Fitting a minibinder to a Chloroflexota response regulator

The site on this two-component system response regulator from Chloroflexota poses a mixed chemical problem: tryptophans and methionines lie on a mostly helical surface among acidic and basic side chains, and an 81-residue minibinder had to accommodate them all. Every structure and binding change here was computed, not measured.

Target: MAERLKTILCIDDEPGILDLIELILKREGFNFVGVQGGRGGIAAVREVRPDLVLLDLMMPDVNGWEIYWQMKADVATENIPVIIVTVRAGSMDRVMAQQIAKVDDYVIKPFIPGELVRCIHEVLEQGRTQ

Starting binder: SPLVRRVGKLLNELIKEAKELIKKNKGEVREAFEQILTNLGKYRKLYFKAVKEGSARALRKIEIWAKRIRKVIKKIKKANA

Computed backbone of the complex, before any changes:
């Protein structure tokens, strides 16, 4: 029944981050799709229909919050869990994430690979019970 | 539609309030209201799209998000009164 691998889609403008996350997640048995930059990010989410999205906020072309709100406004993508992975660590960034957007998790770069994997597993488990 | 008018009015009032609060504050408090204004701008874009498409579901979601911002504005104002 659960033989299909979970697909994680990551939107980040840094190819080195995408390469690193791909390596980490493939070792853990995930399918991975990297999207470089924010332009085309929402279209990629719709086409791939991932089980979870890793989303950077700080991209030069598109603000990550714009992609987040587009996902949550669309019935096709609204239930896909989102983990923010970003350098933004300010108190208001956390308020926006936790109290307003209610993102599924928020991970600060640089991250410990094991902690990213743990966050992904926890969020996927929560999505199964909902 | 009452929903269209209600959500539009809420967004316009919050945007106006955020702009005034930016003028009245500096430092981290001002930056907080600037981030709020940025997100309200994104909600307004989604609002116009939802109206064009006739999506009551999207309008209700935008209303929920805007009400969360309203609560946060009140908390920031209270903490800095």
């Amino acid at each position: 029944m659960a033989e299909r691998l979970k697909t994680i889609l990551c939107i980040d403008d840094e190819p080195g981050i995408l390469d690193l996350i791909e390596l980490i997640l493939k070792r853990e048995g995930f399918n991975f799709v990297g999207v470089q930059g924010g332009r085309g990010g929402i279209a990629a989410v719709r086409e791939v229909r991932p089980d979870l999205v890793l989303l950077d906020l700080m991209m030069p072309d598109v603000n990550g919050w714009e992609i987040y709100w587009q996902m949550k406004a669309d019935v096709a993508t609204e239930n896909i869990p989102v983990i923010i992975v970003t350098v933004r660590a300010g108190s208001m960034d956390r308020v926006m994430a936790q109290q307003i957007a209610k993102v599924d998790d928020y991970v600060i770069k640089p991250f410990i690979p094991g902690e990213l994997v743990r966050c992904i597993h926890e969020v996927l488990e929560q999505g199964r019970t909902q | 539609s009452p929903l269209v008018r209600r959500v539009g009015k809420l967004l316009n009032e919050l945007i106006k309030e955020a702009k005034e609060l930016i003028k009245k504050n500096k430092g981290e408090v001002r930056e907080a209201f600037e981030q709020i204004l940025t997100n309200l701008g994104k909600y307004r874009k989604l609002y116009f799209k939802a109206v064009k498409e006739g999506s009551a579901r999207a309008l209700r979601k935008i209303e929920i998000w805007a009400k969360r911002i309203r609560k946060v504005i009140k908390k920031i104002k209270k903490a800095n009164a």

In the starting model, the binder's second helix ran from target M92 and M96 across W69 to A73. Its third helix lay against target V95 and I100 at one end and reached E78 at the other. Each mutant was built on and compared with the current lead, initially this design.

Against the target, Q35R made for a far worse predicted binder. Glutamine in the second helix had rested on target M92, whereas the mutant could not be placed reliably. A positive charge may be unwelcome beside that methionine.

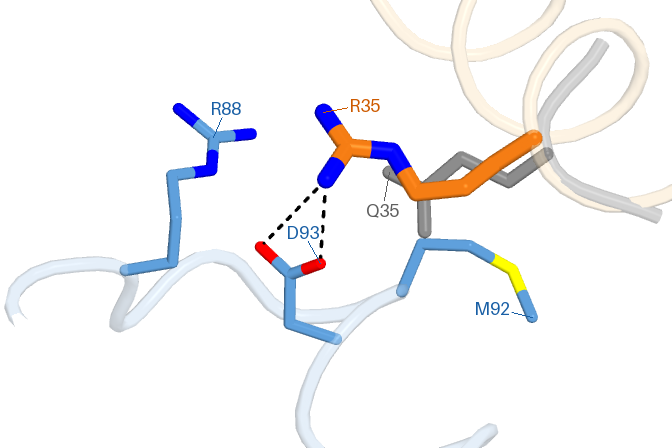
Q35R near target R88, M92 and D93, with the old side chain gray, the new one orange and target residues blue. Here and below, any dashes link polar atoms that lie close in one sampled model; the text counts only contacts that most of the models share.

What R57Q did to predicted binding was reduce it sharply. The third-helix arginine had touched target V75 and formed a salt bridge with E78. No dependable pose emerged, but neutral glutamine cannot make that ion pair, a plausible cause.

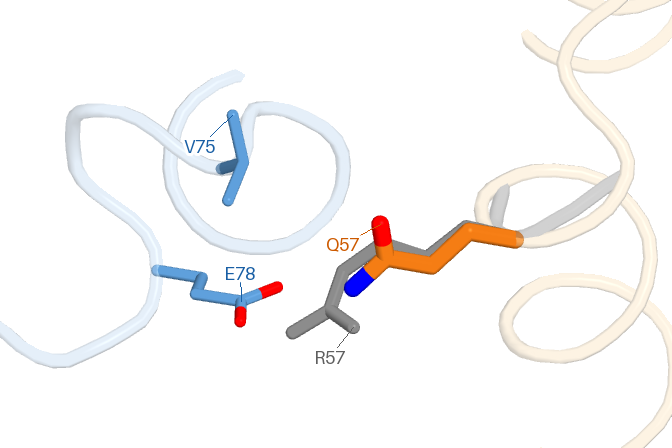
R57Q laid onto the earlier design's pose, with target V75 and E78.

All told, N39Y/K49Y/R57K was predicted to bind far more weakly. Binder N39 had hydrogen-bonded to target W69 and touched M96, K49 had sat near target R46, and R57 had paired with E78. Tyrosine might crowd position 39, but the binding mode was uncertain and no replacement was isolated.

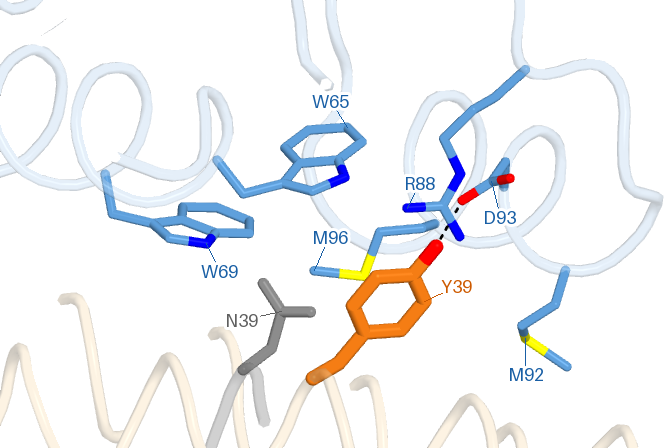
N39Y with target W65, W69 and M96.

K49E/R57K/V72F on the binder sent predicted binding far down. Glutamate could in principle relieve repulsion from target R46, while phenylalanine might overfill valine's place against target V95 and I100. Without a credible complex, both ideas remained guesses.

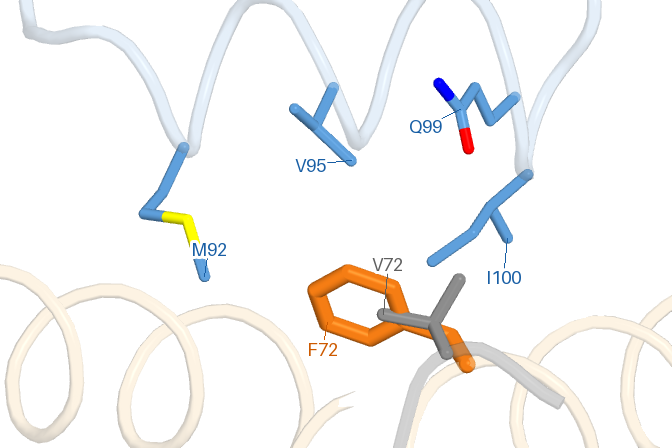
V72F with target M92, V95, Q99 and I100.

Versus the current lead, Q35E/N39A/R68H bound far worse in the model, which settled on no clear arrangement. Alanine cannot keep the hydrogen bond to target W69, and histidine may fall short of the target I100 backbone that R68 had hydrogen-bonded. A charge beside target M92 could also have contributed.

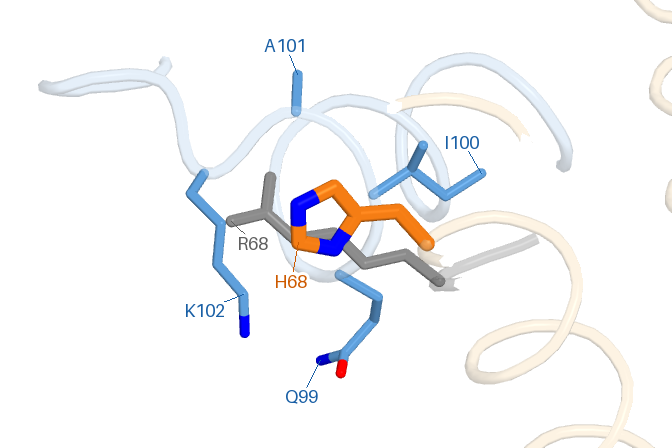
R68H with target Q99, I100 and K102.

The Q35K mutant was predicted to bind worse. Its placement was unresolved, but like arginine, lysine brought a positive charge to a position that had contacted nonpolar target M92.

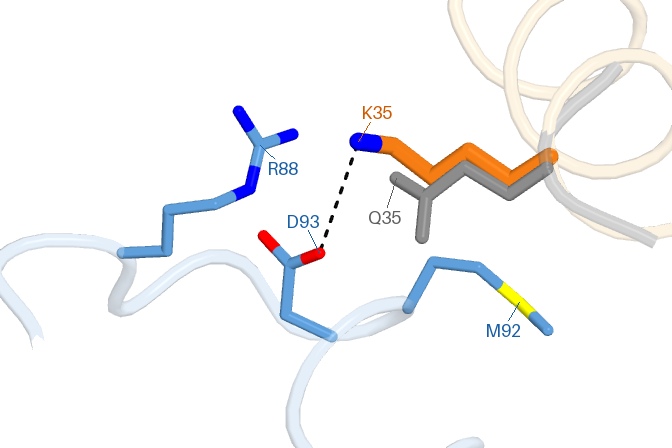
Q35K with target R88, M92 and D93.

Q35F made for a better predicted binder and became the current lead. Where glutamine had reached only target M92, phenylalanine also contacted W65, D93 and M96, although binder K42 lost touch with target N63. The ring probably helped by covering tryptophan and methionine surface without adding charge.

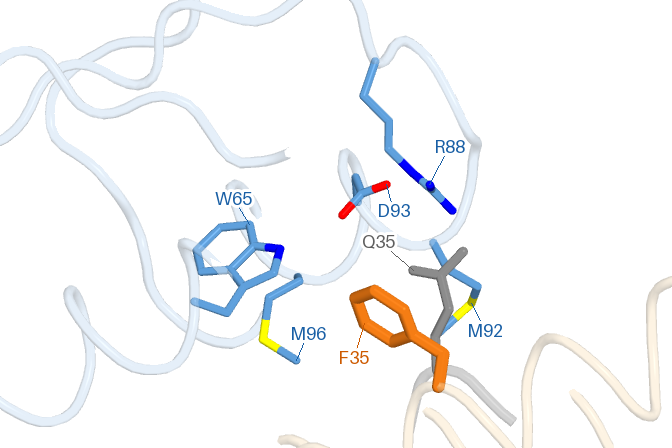
Q35F with target W65, M92, D93 and M96.

The effect of A32Q/K42W/Y43L on predicted binding was a large improvement, and all three joined F35 in the current lead. In the second helix, W42 traded lysine's salt bridge with target E66 for a hydrogen bond and spread across N63, W65 and W69. Q32 stayed on target M92 and L43 on W69. Elsewhere, binder K61 gained a hydrogen bond to the target K72 backbone, and binder I76 reached M92. The broader packing was a likely benefit, but the credit belonged to the set.

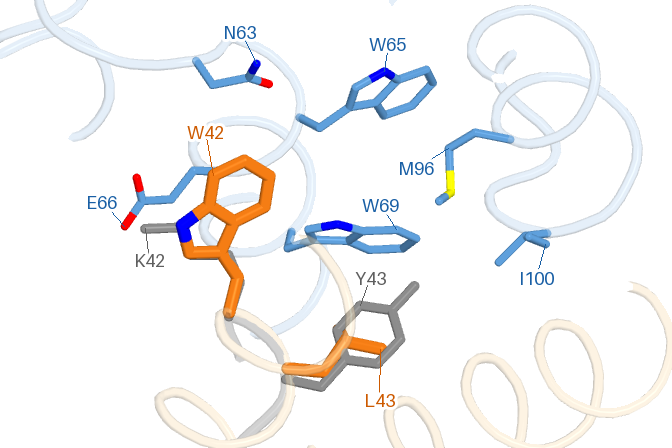
K42W/Y43L with target N63, W65, E66 and W69.

Overall, L43E was expected to bind far more weakly. Glutamate still lay against target W69, while binder K61 lost its backbone hydrogen bond. Pressing a carboxylate against an indole probably cost hydration that nothing repaid.

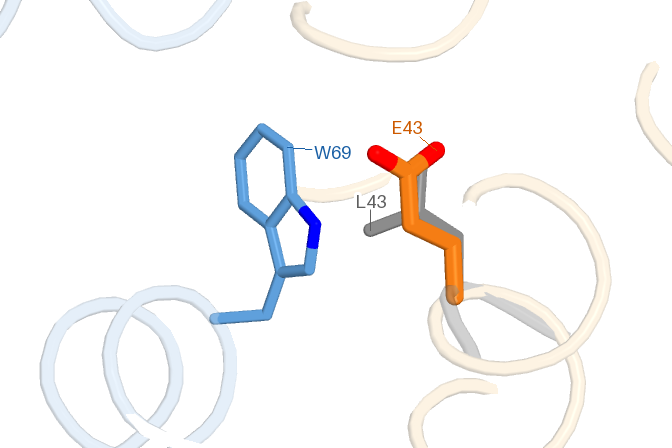
L43E with target W69.

With F35I/A58T/K61E, computed binding fell far below the current lead. Isoleucine kept only target M92 from the ring's contacts, and E61 lost lysine's links to target K72 and E78. T58 gained a hydrogen bond to the backbone of target A73, which alanine had only grazed, but this was apparently insufficient compensation.

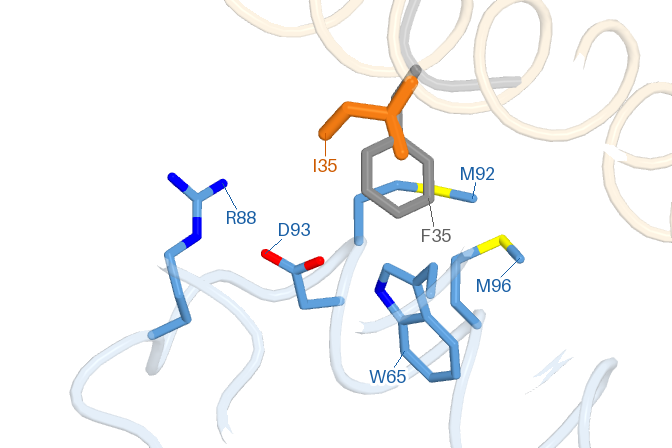
F35I with target W65, M92, D93 and M96.

Versus the current lead, S55D was predicted to bind about equally well and was not kept. This binder loop serine had no lasting target contact, and aspartate merely brushed target A73, suggesting a peripheral position.

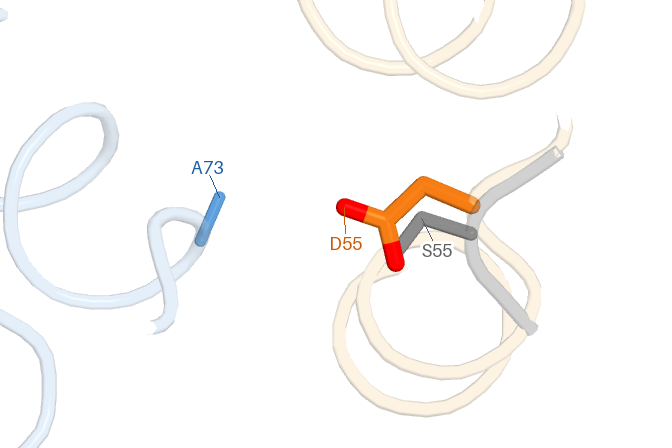
S55D with target A73.

The K61E mutant bound far worse in the model. The third-helix lysine's salt bridge to target E78 and hydrogen bond to the K72 backbone vanished, with nothing steady in their place. Glutamate was presumably repelled by E78, and this replacement alone could account for the earlier triple mutant's drop.

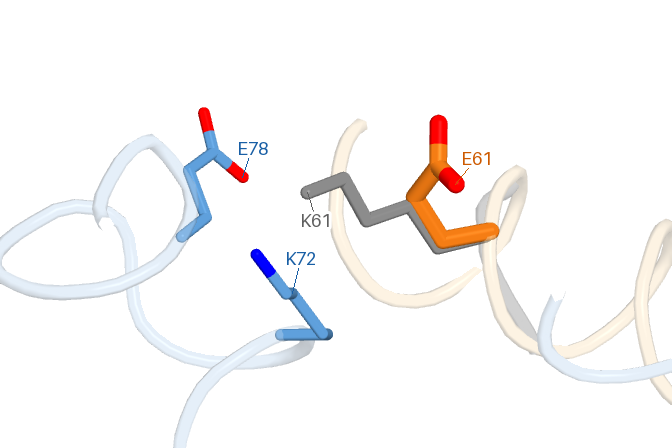
K61E with target K72 and E78.

Against the target, F35Y/L43Q/L46H made for a much poorer predicted binder. Y35 hydrogen-bonded to target W65 and D93, and Q43 stayed on W69, but H46 kept only W69, losing leucine's contacts with Q70 and A73. Binder W42 and K61 also lost hydrogen bonds. Surrounding target W69 with more polar groups may have outweighed any gain.

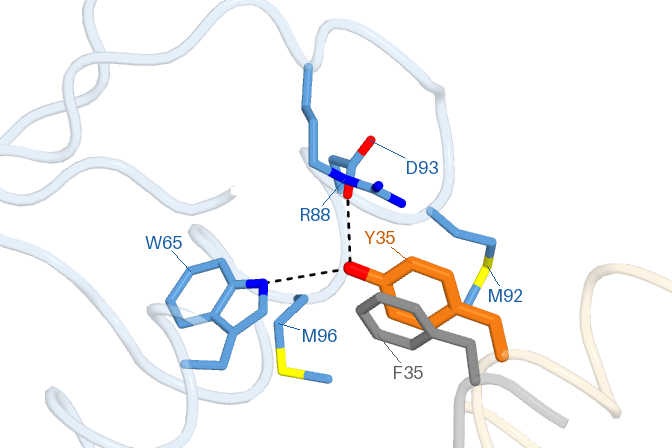
F35Y with target W65, M92, D93 and M96.

What F35V/W42L/K45R did to predicted binding was essentially nothing, so the current lead stayed. V35 touched only target M92, but L42 covered the same target residues as tryptophan, without the E66 hydrogen bond. R45 skimmed target E66, and binder N39 picked up target W65. The two aromatic rings were evidently replaceable in this combination.

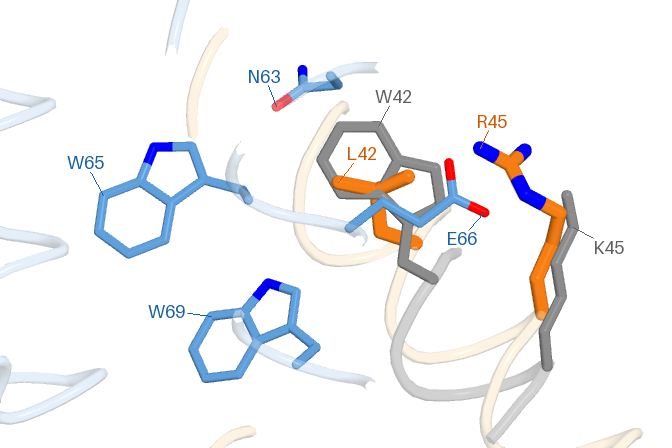
W42L/K45R with target N63, W65, E66 and W69.

All told, F35V/W42L/R44E bound about the same in the model and was not carried forward. V35 and L42 behaved as in the previous mutant, and position 44 had no stable target contact with either charge. A new salt bridge from binder K45 to target E66 may have offset some losses.

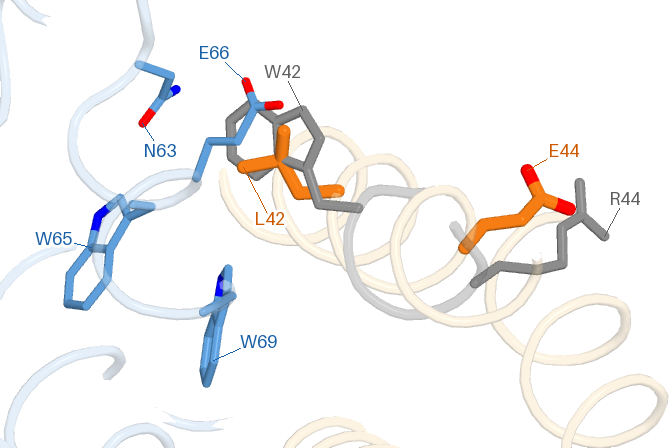
W42L/R44E with target N63, W65, E66 and W69.

F35Q/W42L/K75R took predicted binding down from the current lead. Q35 touched target M92 and hydrogen-bonded to D93 but gave up W65 and M96. L42 preserved the packing at its position, and R75 kept the hydrogen bond to target Q99. Comparison with the valine mutants suggested a nonpolar preference at 35, though the accompanying replacements differed.

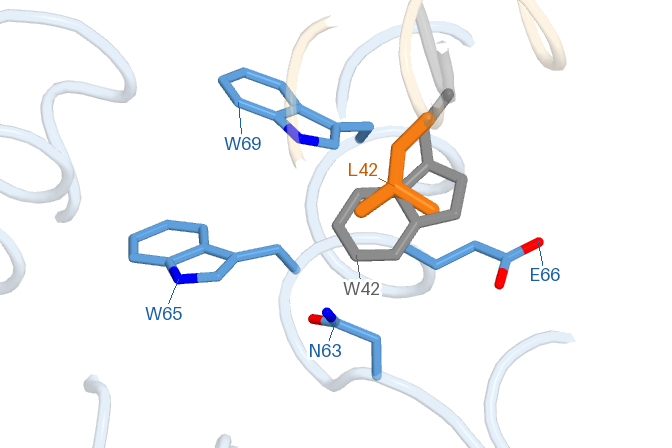
W42L with target N63, W65, E66 and W69.

Compared with the current lead, F35Y/L43R/L46F was computed to bind far worse. Y35 again hydrogen-bonded to target W65 and D93, R43 put a charge against W69, and F46 exchanged target Q70 and A73 for E66. Binder N39 and W42 lost their hydrogen bonds, hinting at a disturbed fit around target W69.

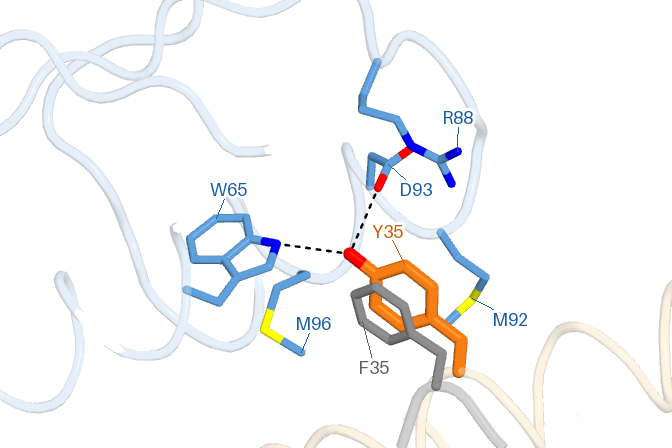
F35Y with target W65, M92, D93 and M96.

The N39D mutant was predicted to bind far worse. Aspartate retained asparagine's hydrogen bond to target W69 and contact with M96, while binder F35 slipped off target W65. Those contacts hardly explained so large a drop; partly burying a charge might.

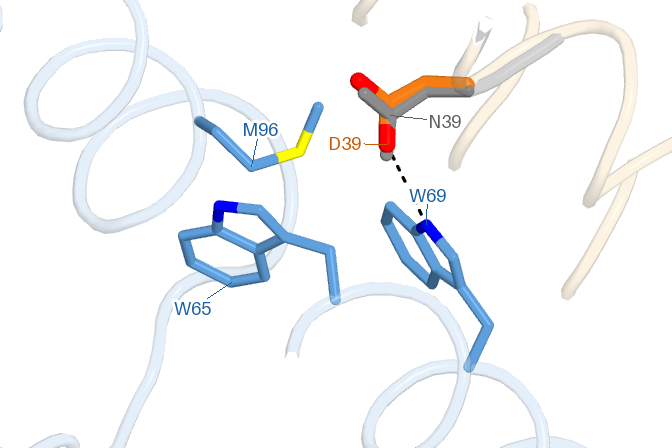
N39D with target W65, W69 and M96.

Q32I/L46K/R57M made for a far worse predicted binder, with no trustworthy pose. Q32 had contacted target M92, L46 had covered target W69, Q70 and A73, and R57 had paired with E78. Charging position 46 and removing the salt bridge were both plausible causes.

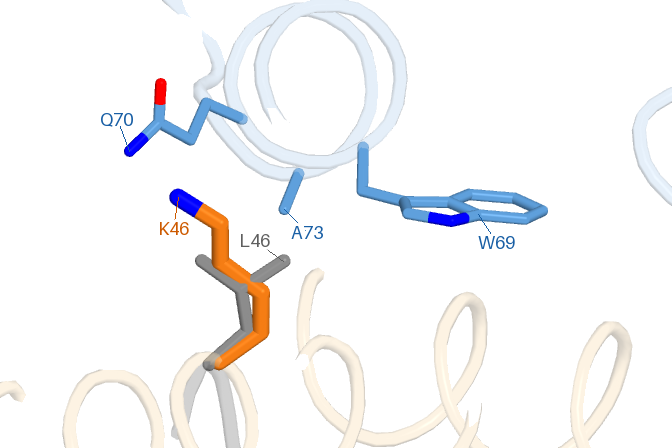
L46K laid onto the earlier design's pose, with target W69, Q70 and A73.

The best design overall was A32Q/Q35F/K42W/Y43L, with a confidently modelled interface and far better predicted binding than the start.

Final binder: SPLVRRVGKLLNELIKEAKELIKKNKGEVREQFEFILTNLGWLRKLYFKAVKEGSARALRKIEIWAKRIRKVIKKIKKANA

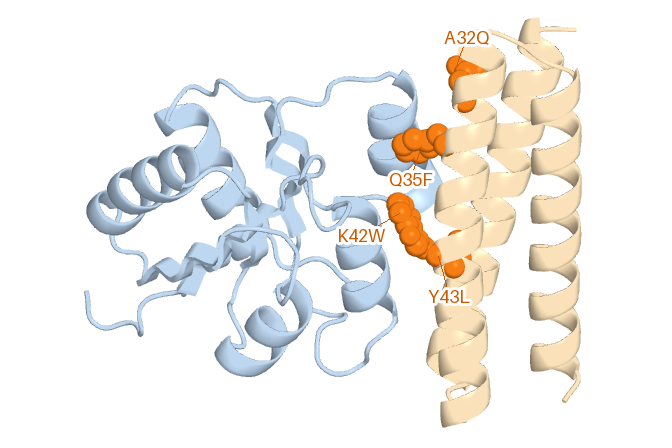
The final complex, with the target pale blue, the binder pale orange and side chains that differ from the start as orange spheres.

The predictions favored nonpolar side chains along the binder's second helix: phenylalanine at 35 against target W65, M92 and M96, tryptophan at 42 across target W65 and W69, and leucines at 43 and 46 on W69. Valine at 35 with leucine at 42 did about as well in the combinations tried. Within that patch, position 39 was best left as neutral, hydrogen-bonding asparagine.

On the third helix, they favored positive R57 and K61 facing target E78. Binder W65 on target W69, and binder I69 and V72 on target I100, supplied further packing but were never tested individually. The things to avoid were a positive charge at 35, a carboxylate at 39 or 43, and the loss of either salt bridge to E78. Extra hydrogen bonds did not rescue predicted binding when they came with lost nonpolar packing.